# Fitting a minibinder to a cupin domain

The surface this binder covers is a largely hydrophobic stretch of beta strands, with an exposed strand edge and a rim of loops bearing aromatic side chains. It belongs to a Flavobacteriia protein containing a quercetin 2,3-dioxygenase C-terminal cupin domain.

Target sequence: MHNDLALDVITFKVANSYKTNYETKENDSNKLIHRAYFKSNVLIVSDAISKDYSQIDTFVIYICTEVFVKVLLENKEYELAMGETILIPASIKKLELVPEKKSKLLEVYL

Starting binder, 91 residues: MSDEEFKNEVVIFNPDSDDPEALAKLVRAILAIFENNGALDEELKARGEKFLPDDPEVSDFKDPKVRKKGLEFLNYVMEVLYEEALKRSSS

The predicted pose of the binder on its target:
């Protein structure tokens, strides 16, 4: 039985389904939870997005909640599929998010 | 816990894979956010202590029991994030 790891995948999908229809802007970070010391946003990625985290001195986490997105950084390409999490280290300040079709990410930092 | 190990390395975690090192790095990064930057919610800290040994190291995740607790911690963090979002949409 593969339920321990499969349960965690199911839980990520259930957590994603808690999102209701908020007014959101495509290709922009839409505020989800902002506290003094950590922030989370929703991104609906329909076109290539450039990100610049020069004003942040910590890492950034993306969680792909729909489809997949390519993450381009430092001449490398990572594919982030639905259910996967990528940690962008603090030393990397600039990256691009490139979809093939409309995708969703959670963006978490600080 | 030192945040220096997270400054130079991209980590990808796939929950369907058995990758103890990736899981450990992700869990440690989240704990660092909550402890070292003054962002620790007391509820999240208490729950993290319940799920994980104090200051867990990457090598601890070679133990499947520690990996299971790490996944439970990640699920809990995600639930808290979405519960907070629901509260804000209700107010």
């Amino acid at each position: 039985m593969h339920n321990d790891l499969a349960l965690d995948v199911i839980t990520f999908k259930v957590a994603n389904s808690y999102k209701t229809n908020y007014e959101t802007k495509e290709n922009d970070s839409n505020k989800l939870i902002h506290r003094a010391y950590f922030k989370s946003n929703v991104l609906i990625v329909s076109d290539a997005i450039s990100k610049d985290y020069s004003q942040i001195d910590t890492f950034v986490i993306y969680i792909c909640t729909e489809v997949f997105v390519k993450v381009l950084l430092e001449n490398k390409e990572y594919e982030l599929a639905m259910g996967e999490t990528i940690l962008i280290p603090a030393s990397i300040k600039k990256l691009e998010l490139v979809p093939e079709k409309k995708s969703k990410l959670l963006e978490v930092y600080l | 816990m030192s945040d220096e190990e997270f400054k130079n390395e991209v980590v990808i975690f796939n929950p369907d894979s058995d990758d103890p090192e990736a899981l450990a790095k992700l869990v440690r990064a989240i704990l660092a956010i909550f402890e070292n930057n003054g962002a620790l919610d007391e509820e999240l800290k208490a729950r993290g202590e319940k799920f994980l040994p104090d200051d867990p190291e990457v090598s601890d995740f070679k133990d499947p029991k520690v990996r299971k607790k790490g996944l439970e911690f990640l699920n809990y963090v995600m639930e808290v994030l979405y519960e907070e979002a629901l509260k804000r949409s209700s107010s």

The binder pairs a short strand with the backbone of target T85 and L87, rests helix 1 against target F59, and lays helix 4 across target I63 and L106. All structures and outcomes here are computed predictions, untested by experiment.

Each design edits the best design so far, and its edits carry forward only if predicted binding improves. Edited residues always belong to the binder.

## 1. V10->M/D41->Y/K68->H

Problem: Loop residue V10 nestles against target Y78, I86 and P89, D41 has no steady partner, and K68 in helix 4 forms a salt bridge with target D4. Might V10->M/D41->Y/K68->H be expected to bind more poorly?

Solution: Yes, poorer binding is expected. The binder cannot be placed reliably, so new contacts are unknown. Crowding at position 10 is one possible cause.

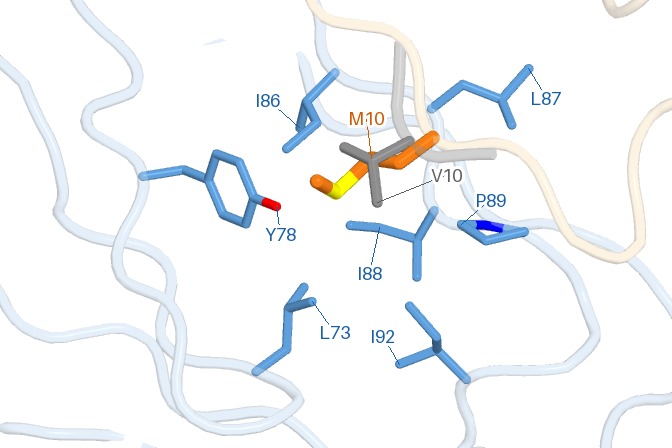
V10->M near target Y78, I86 and P89, with the old side chain gray, the new one orange and target residues blue. These views use one predicted model apiece and draw its polar contacts as dashes; the discussion ignores those that don't recur across predictions.

## 2. M78->Q

Problem: M78, in helix 4, lies against target I63. Can you tell whether M78->Q improves or worsens binding?

Solution: Neither; the prediction is neutral. Glutamine brushes target V14, I63, T65 and L106. Its similar length may let it occupy the site despite its polar tip.

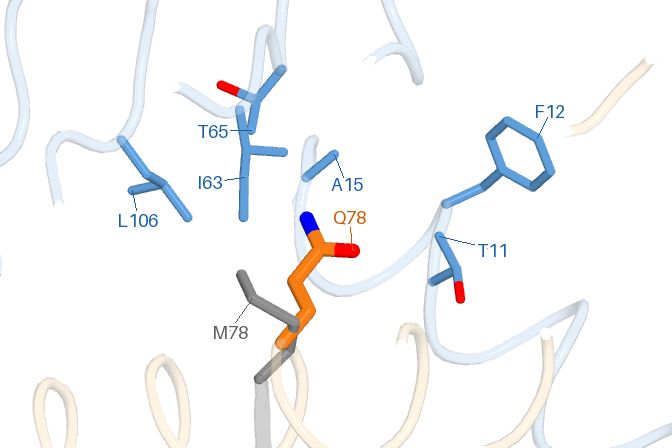
M78->Q beside target I63, T65 and L106.

## 3. F6->W

Problem: Loop residue F6 leans on target F59. Does F6->W make the binder bind better?

Solution: No, predicted binding stays about the same. Tryptophan also meets target F59, and its larger ring apparently finds nothing more to cover.

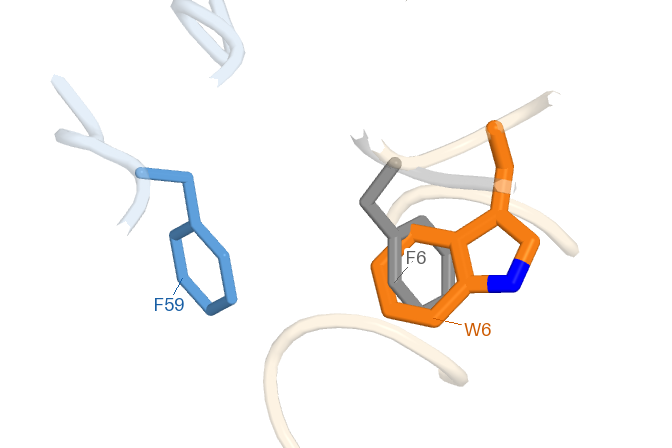
F6->W beside target F59.

## 4. K68->R

Problem: K68 pairs its positive charge with target D4. Is binding up, down or flat after K68->R?

Solution: Flat, in the prediction. Arginine only grazes target D4 and the salt bridge disappears, suggesting that this pairing contributes little.

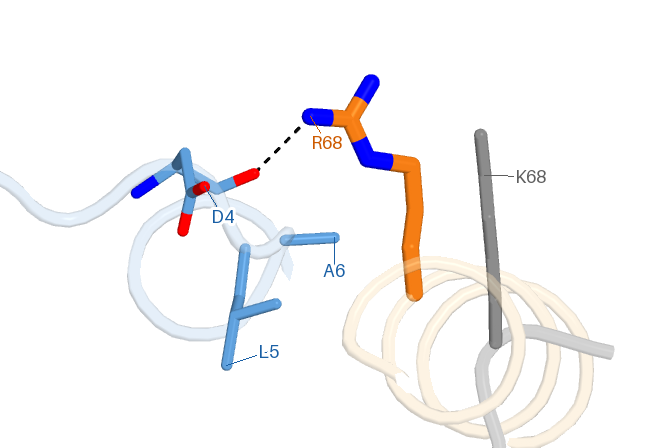
K68->R near target D4, L5 and A6.

## 5. L74->Y

Problem: L74, in helix 4, makes no lasting contact with the target. Could L74->Y give a tighter hold?

Solution: Yes, a tighter hold is predicted, and the edit is kept. Tyrosine hydrogen-bonds to target T85 and the binder shifts, its Y82 trading target Y18 for T65. A polar group within reach of the threonine probably suits this spot better than leucine does.

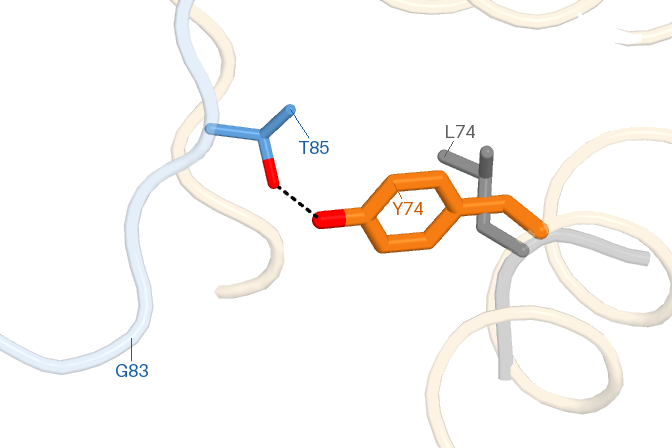
L74->Y near target G83 and T85, with the old binder overlaid on the new pose.

## 6. V10->D/F13->Y

Problem: V10 sits among target Y78, I86 and P89, while strand residue F13 pairs backbones with target T85. Indicate whether V10->D/F13->Y raises, lowers or preserves binding.

Solution: It lowers predicted binding sharply, leaving no trustworthy pose. Burying aspartate's charge in a hydrophobic patch is a likely cost, though the added hydroxyl at position 13 may also matter.

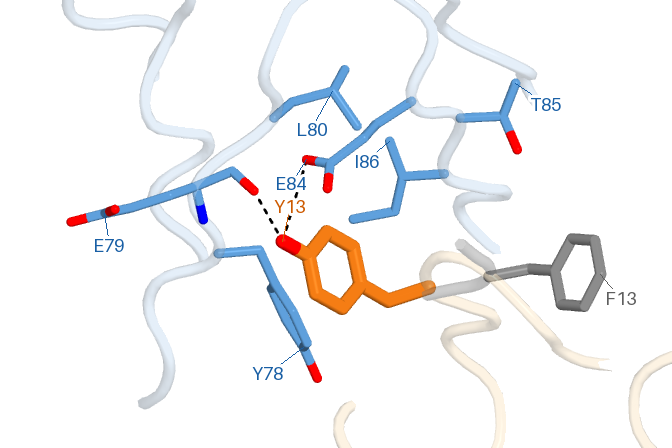
F13->Y near target E84, T85 and I86.

## 7. P15->W/A29->E/L81->K

Problem: Loop residue P15 grazes target G83, A29 in helix 1 meets target F59, and L81 in helix 4 skims target L32, S40, I63, L106 and V108. Might P15->W/A29->E/L81->K bind more poorly?

Solution: Yes, far poorer binding is expected, and no dependable complex emerges. The new charges would face mostly nonpolar surfaces, which plausibly hurts, but their effects cannot be separated from tryptophan's bulk.

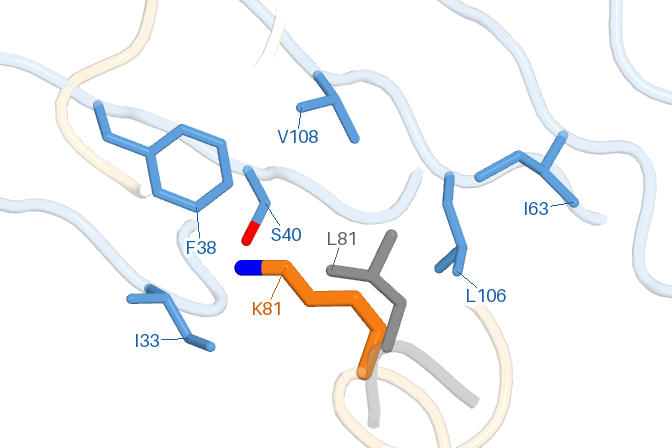
L81->K, overlaid on the earlier pose, near target F38, I63, L106 and V108.

## 8. I30->M

Problem: I30, in helix 1, just reaches target I61. Can you tell whether I30->M improves or worsens binding?

Solution: Neither; it looks neutral in the model. The pose shifts, and binder R88 loses a hydrogen bond to the backbone of target K31. Methionine touches target I61 just as lightly, so its flexibility seems to add nothing.

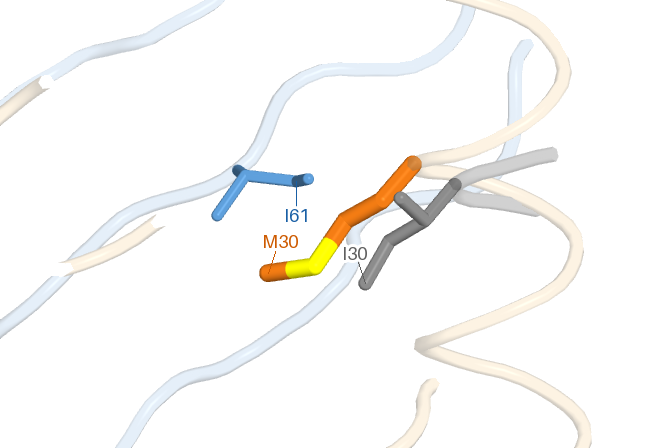
I30->M beside target I61.

## 9. N14->Q/A29->H/A39->S

Problem: Loop residue N14 hydrogen-bonds to target E84, A29 rests on target F59, and loop residue A39 brushes target R35. Does N14->Q/A29->H/A39->S make the binder bind better?

Solution: No, predicted binding is much worse, with no reliable placement. Both designs that enlarge A29 fare badly, hinting at little room beside target F59, although neither isolates that edit.

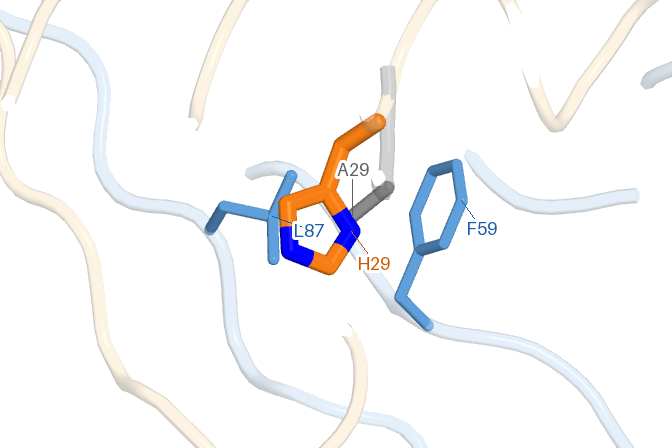
A29->H near target F59 and L87.

## 10. N8->D/Y74->L

Problem: Loop residue N8 hydrogen-bonds to target S91, and Y74 to target T85. Is binding up, down or flat after N8->D/Y74->L?

Solution: Down, by prediction. Aspartate keeps the bond to target S91, but leucine loses touch with the target, and binder Y82 leaves target T65 and L106 as the pose moves. Undoing the gain of design 5 is the likeliest explanation.

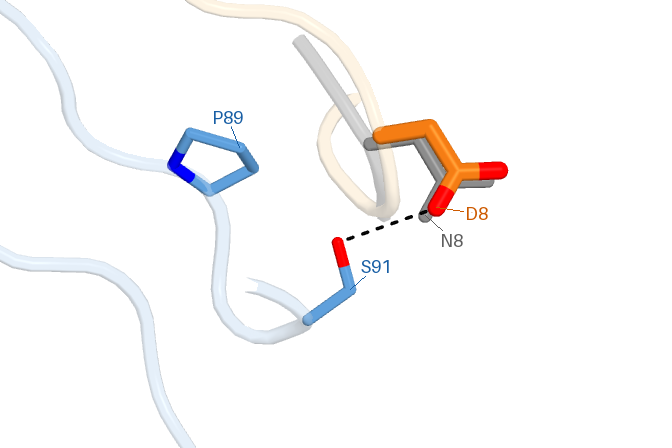
N8->D near target P89 and S91, with the old binder overlaid on the new pose.

## 11. V11->F/E84->L

Problem: Strand residue V11 pairs backbones with target L87, and the binder's own E84, in helix 4, touches target I33. Could V11->F/E84->L give a tighter hold?

Solution: No, a looser hold is predicted. Phenylalanine keeps the pairing and presses against target L87, while leucine meets target L32 and I33. The binder shifts and its Y82 loses target L106. With contacts mostly gained, they do not readily explain the decline.

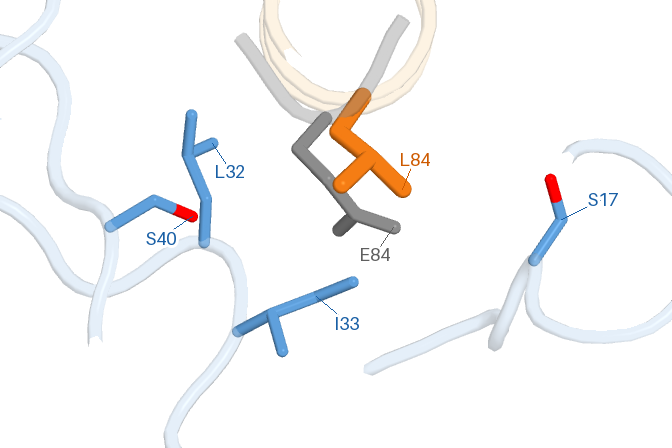
Binder E84->L near target L32 and I33, with the old binder overlaid on the new pose.

## 12. N14->S/A32->Y

Problem: N14 hydrogen-bonds to target E84, while A32 in helix 1 has no regular partner. Indicate whether N14->S/A32->Y raises, lowers or preserves binding.

Solution: It raises predicted binding, and both edits carry forward. Serine retains the bond, tyrosine settles against target F59 and L110, and binder L26 gains target L87. The ring may help by covering hydrophobic surface beyond alanine's reach, though serine could contribute too.

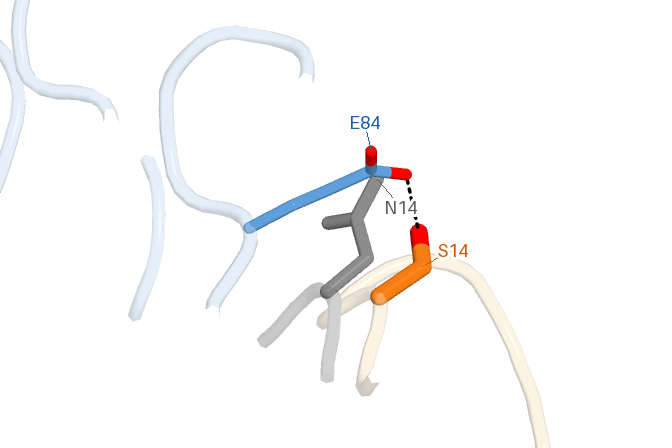
N14->S beside target E84, with the old binder overlaid on the new pose.

## 13. Y82->M/R88->Q/S89->A

Problem: Toward the end of helix 4, R88 lies on target L32, while Y82 and S89 now lack steady contacts. Might Y82->M/R88->Q/S89->A bind more poorly?

Solution: No; similar binding is expected. Methionine grazes target T65 and L106, glutamine touches target L32 and hydrogen-bonds to its backbone, and alanine meets target Y22. This end of the helix appears tolerant.

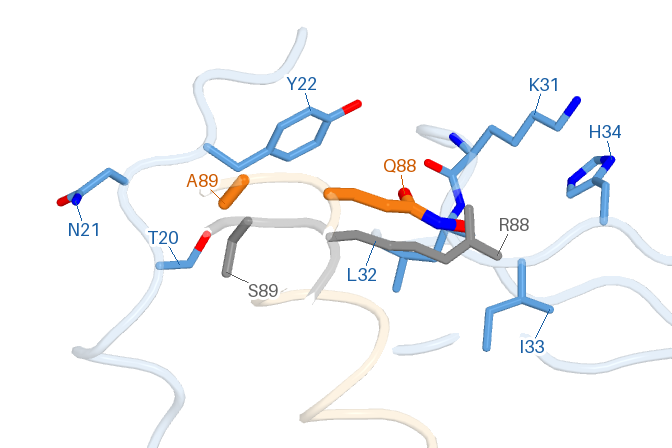
R88->Q/S89->A near target Y22, K31 and L32.

## 14. L26->I/V80->L

Problem: L26 in helix 1 contacts target T85 and L87, while V80 in helix 4 has no stable partner. Can you tell whether L26->I/V80->L improves or worsens binding?

Solution: It improves modelled binding, so both edits stay. Isoleucine keeps only target T85, and leucine brushes target I10. The binder resettles, its Y74 adding a hydrogen bond to the backbone of target G83. The benefit may come from this new seating, which cannot be assigned to either edit.

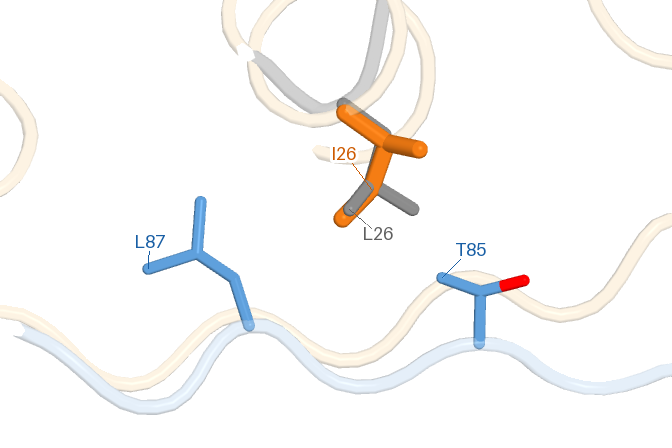
L26->I near target T85 and L87, with the old binder overlaid on the new pose.

## 15. K7->R/K87->R/R88->Q

Problem: Loop residue K7 bonds through its backbone to target A90 and S91, K87 grazes target I10, and R88 rests on target L32. Does K7->R/K87->R/R88->Q make the binder bind better?

Solution: No, computed binding stays about the same. Binder R7 keeps those bonds and adds a salt bridge to target D57, R87 has no steady contact, and Q88 stays on target L32. Competition from water may leave the new bridge worth little.

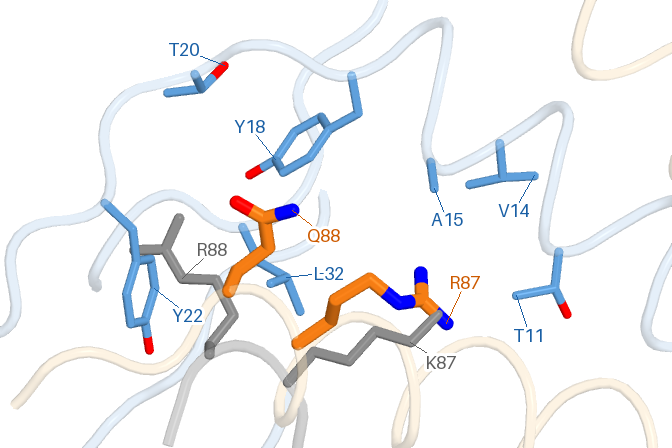
K87->R/R88->Q near target V14, Y18 and L32.

## 16. L81->F

Problem: L81 only skims target L32, F38, S40, I63, L106 and V108. Is binding up, down or flat after L81->F?

Solution: Flat, according to the prediction. In a shifted pose, the ring sits against target F38 and V108 and the residue's backbone hydrogen-bonds to target S40. The site seems to accept a larger hydrophobic group without rewarding it.

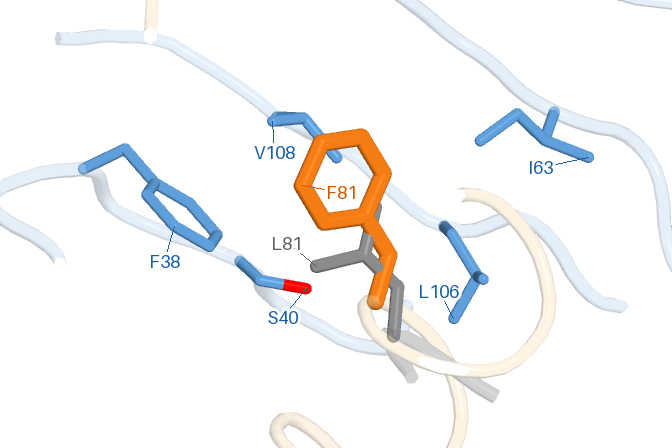
L81->F near target F38, S40 and V108, with the old binder overlaid on the new pose.

## 17. N37->S/L81->F/R88->Q

Problem: N37 in helix 1 touches target Y37 and F38 and hydrogen-bonds to the latter's backbone. L81 still sits loosely, and R88 lies on target L32. Could N37->S/L81->F/R88->Q give a tighter hold?

Solution: Yes, a tighter hold is predicted, and all three edits are kept. The pose shifts: serine stays on both target rings without the hydrogen bond, phenylalanine meets target F38 and V108, and glutamine grazes target N30. Since L81->F alone is neutral, the smaller serine may help the helices settle around target F38, but no design isolates it.

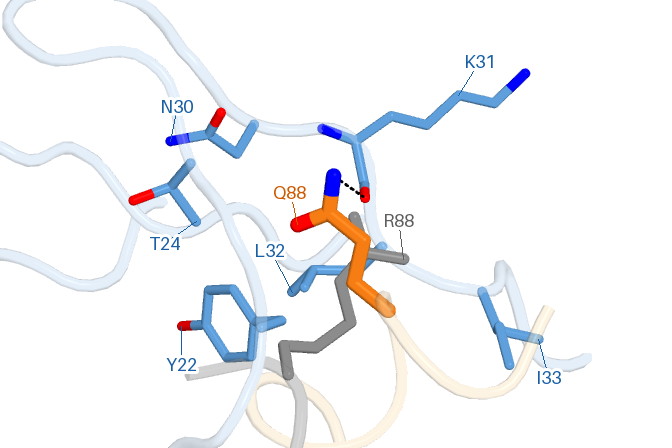
R88->Q near target N30, K31 and L32, with the old binder overlaid on the new pose.

## 18. K7->E/E79->Q

Problem: K7 makes backbone bonds to target A90 and S91, while E79 in helix 4 has no consistent contact. Indicate whether K7->E/E79->Q raises, lowers or preserves binding.

Solution: It preserves predicted binding. Glutamate keeps the bonds to target S91, though not A90, and glutamine finds no partner. Position 7 probably tolerates either charge because it works through its backbone.

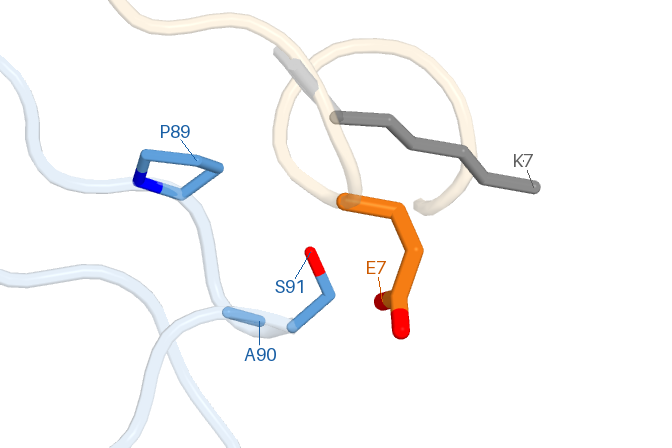
K7->E near target P89, A90 and S91.

## 19. S37->T/Y74->N/Y82->Q

Problem: S37 touches target Y37 and F38, Y74 hydrogen-bonds to target G83 and T85, and Y82 rests on target L106. Might S37->T/Y74->N/Y82->Q bind more poorly?

Solution: No; binding is expected to be similar. Threonine and glutamine keep their predecessors' partners as the pose shifts, but asparagine merely brushes target T85. The contacts do not explain why losing tyrosine's hydrogen bonds costs so little.

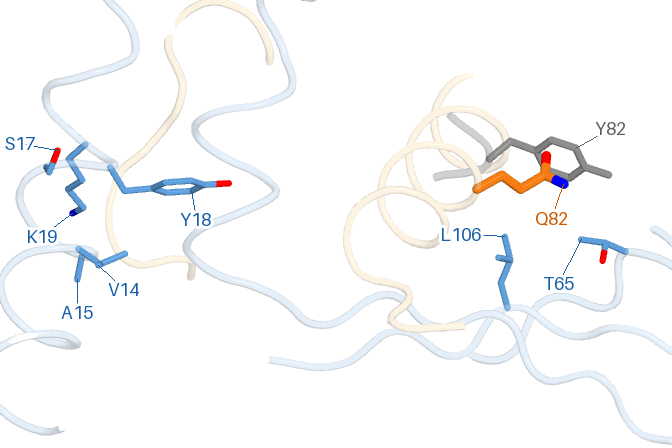
Y82->Q near target Y18, T65 and L106.

## What this target wants from a binder

Design 17 is the best overall and is predicted to bind far better than the start. It carries N14->S/L26->I/A32->Y/N37->S/L74->Y/V80->L/L81->F/R88->Q.

Final sequence: MSDEEFKNEVVIFSPDSDDPEALAKIVRAILYIFENSGALDEELKARGEKFLPDDPEVSDFKDPKVRKKGLEFYNYVMELFYEEALKQSSS

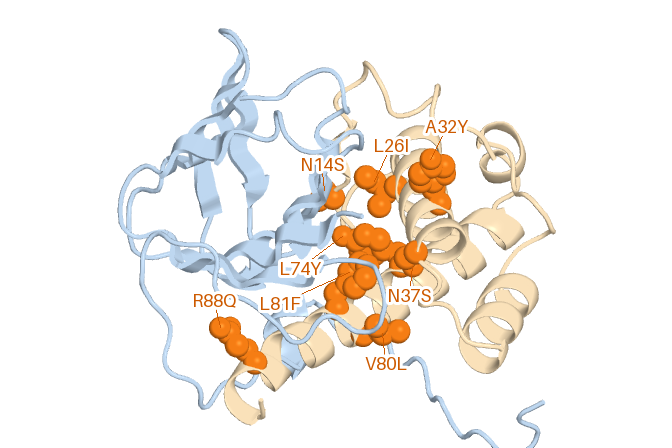
The final complex, with the target pale blue, the binder pale orange and side chains that differ from the start as orange spheres.

The predictions favor a binder whose V11 and F13 pair backbones with target L87 and T85, while hydrophobic V10 and I12 cover target Y78 and I86. Small polar residues at binder positions 8 and 14 supply hydrogen bonds to target S91 and E84.

In helix 1, the favored arrangement surrounds target F59 with small A29, aromatic Y32 and aliphatic I33, and sets I26 on target T85 and a compact residue at 37 against target Y37 and F38. Much of this evidence comes from combined edits.

In helix 4, the predictions favor a hydrophobic residue at 81 and tyrosine at 74. That tyrosine is the only edit to help by itself, although asparagine is tolerated there in a later combination. Binder positions 7, 68, 78, 82 and 88 accept the substitutions tried.

The predictions argue against charge at binder positions 10 and 81, and against larger polar residues at 29, though each was tried only alongside other edits. They also show no dependable reward for simply adding bulk or a salt bridge.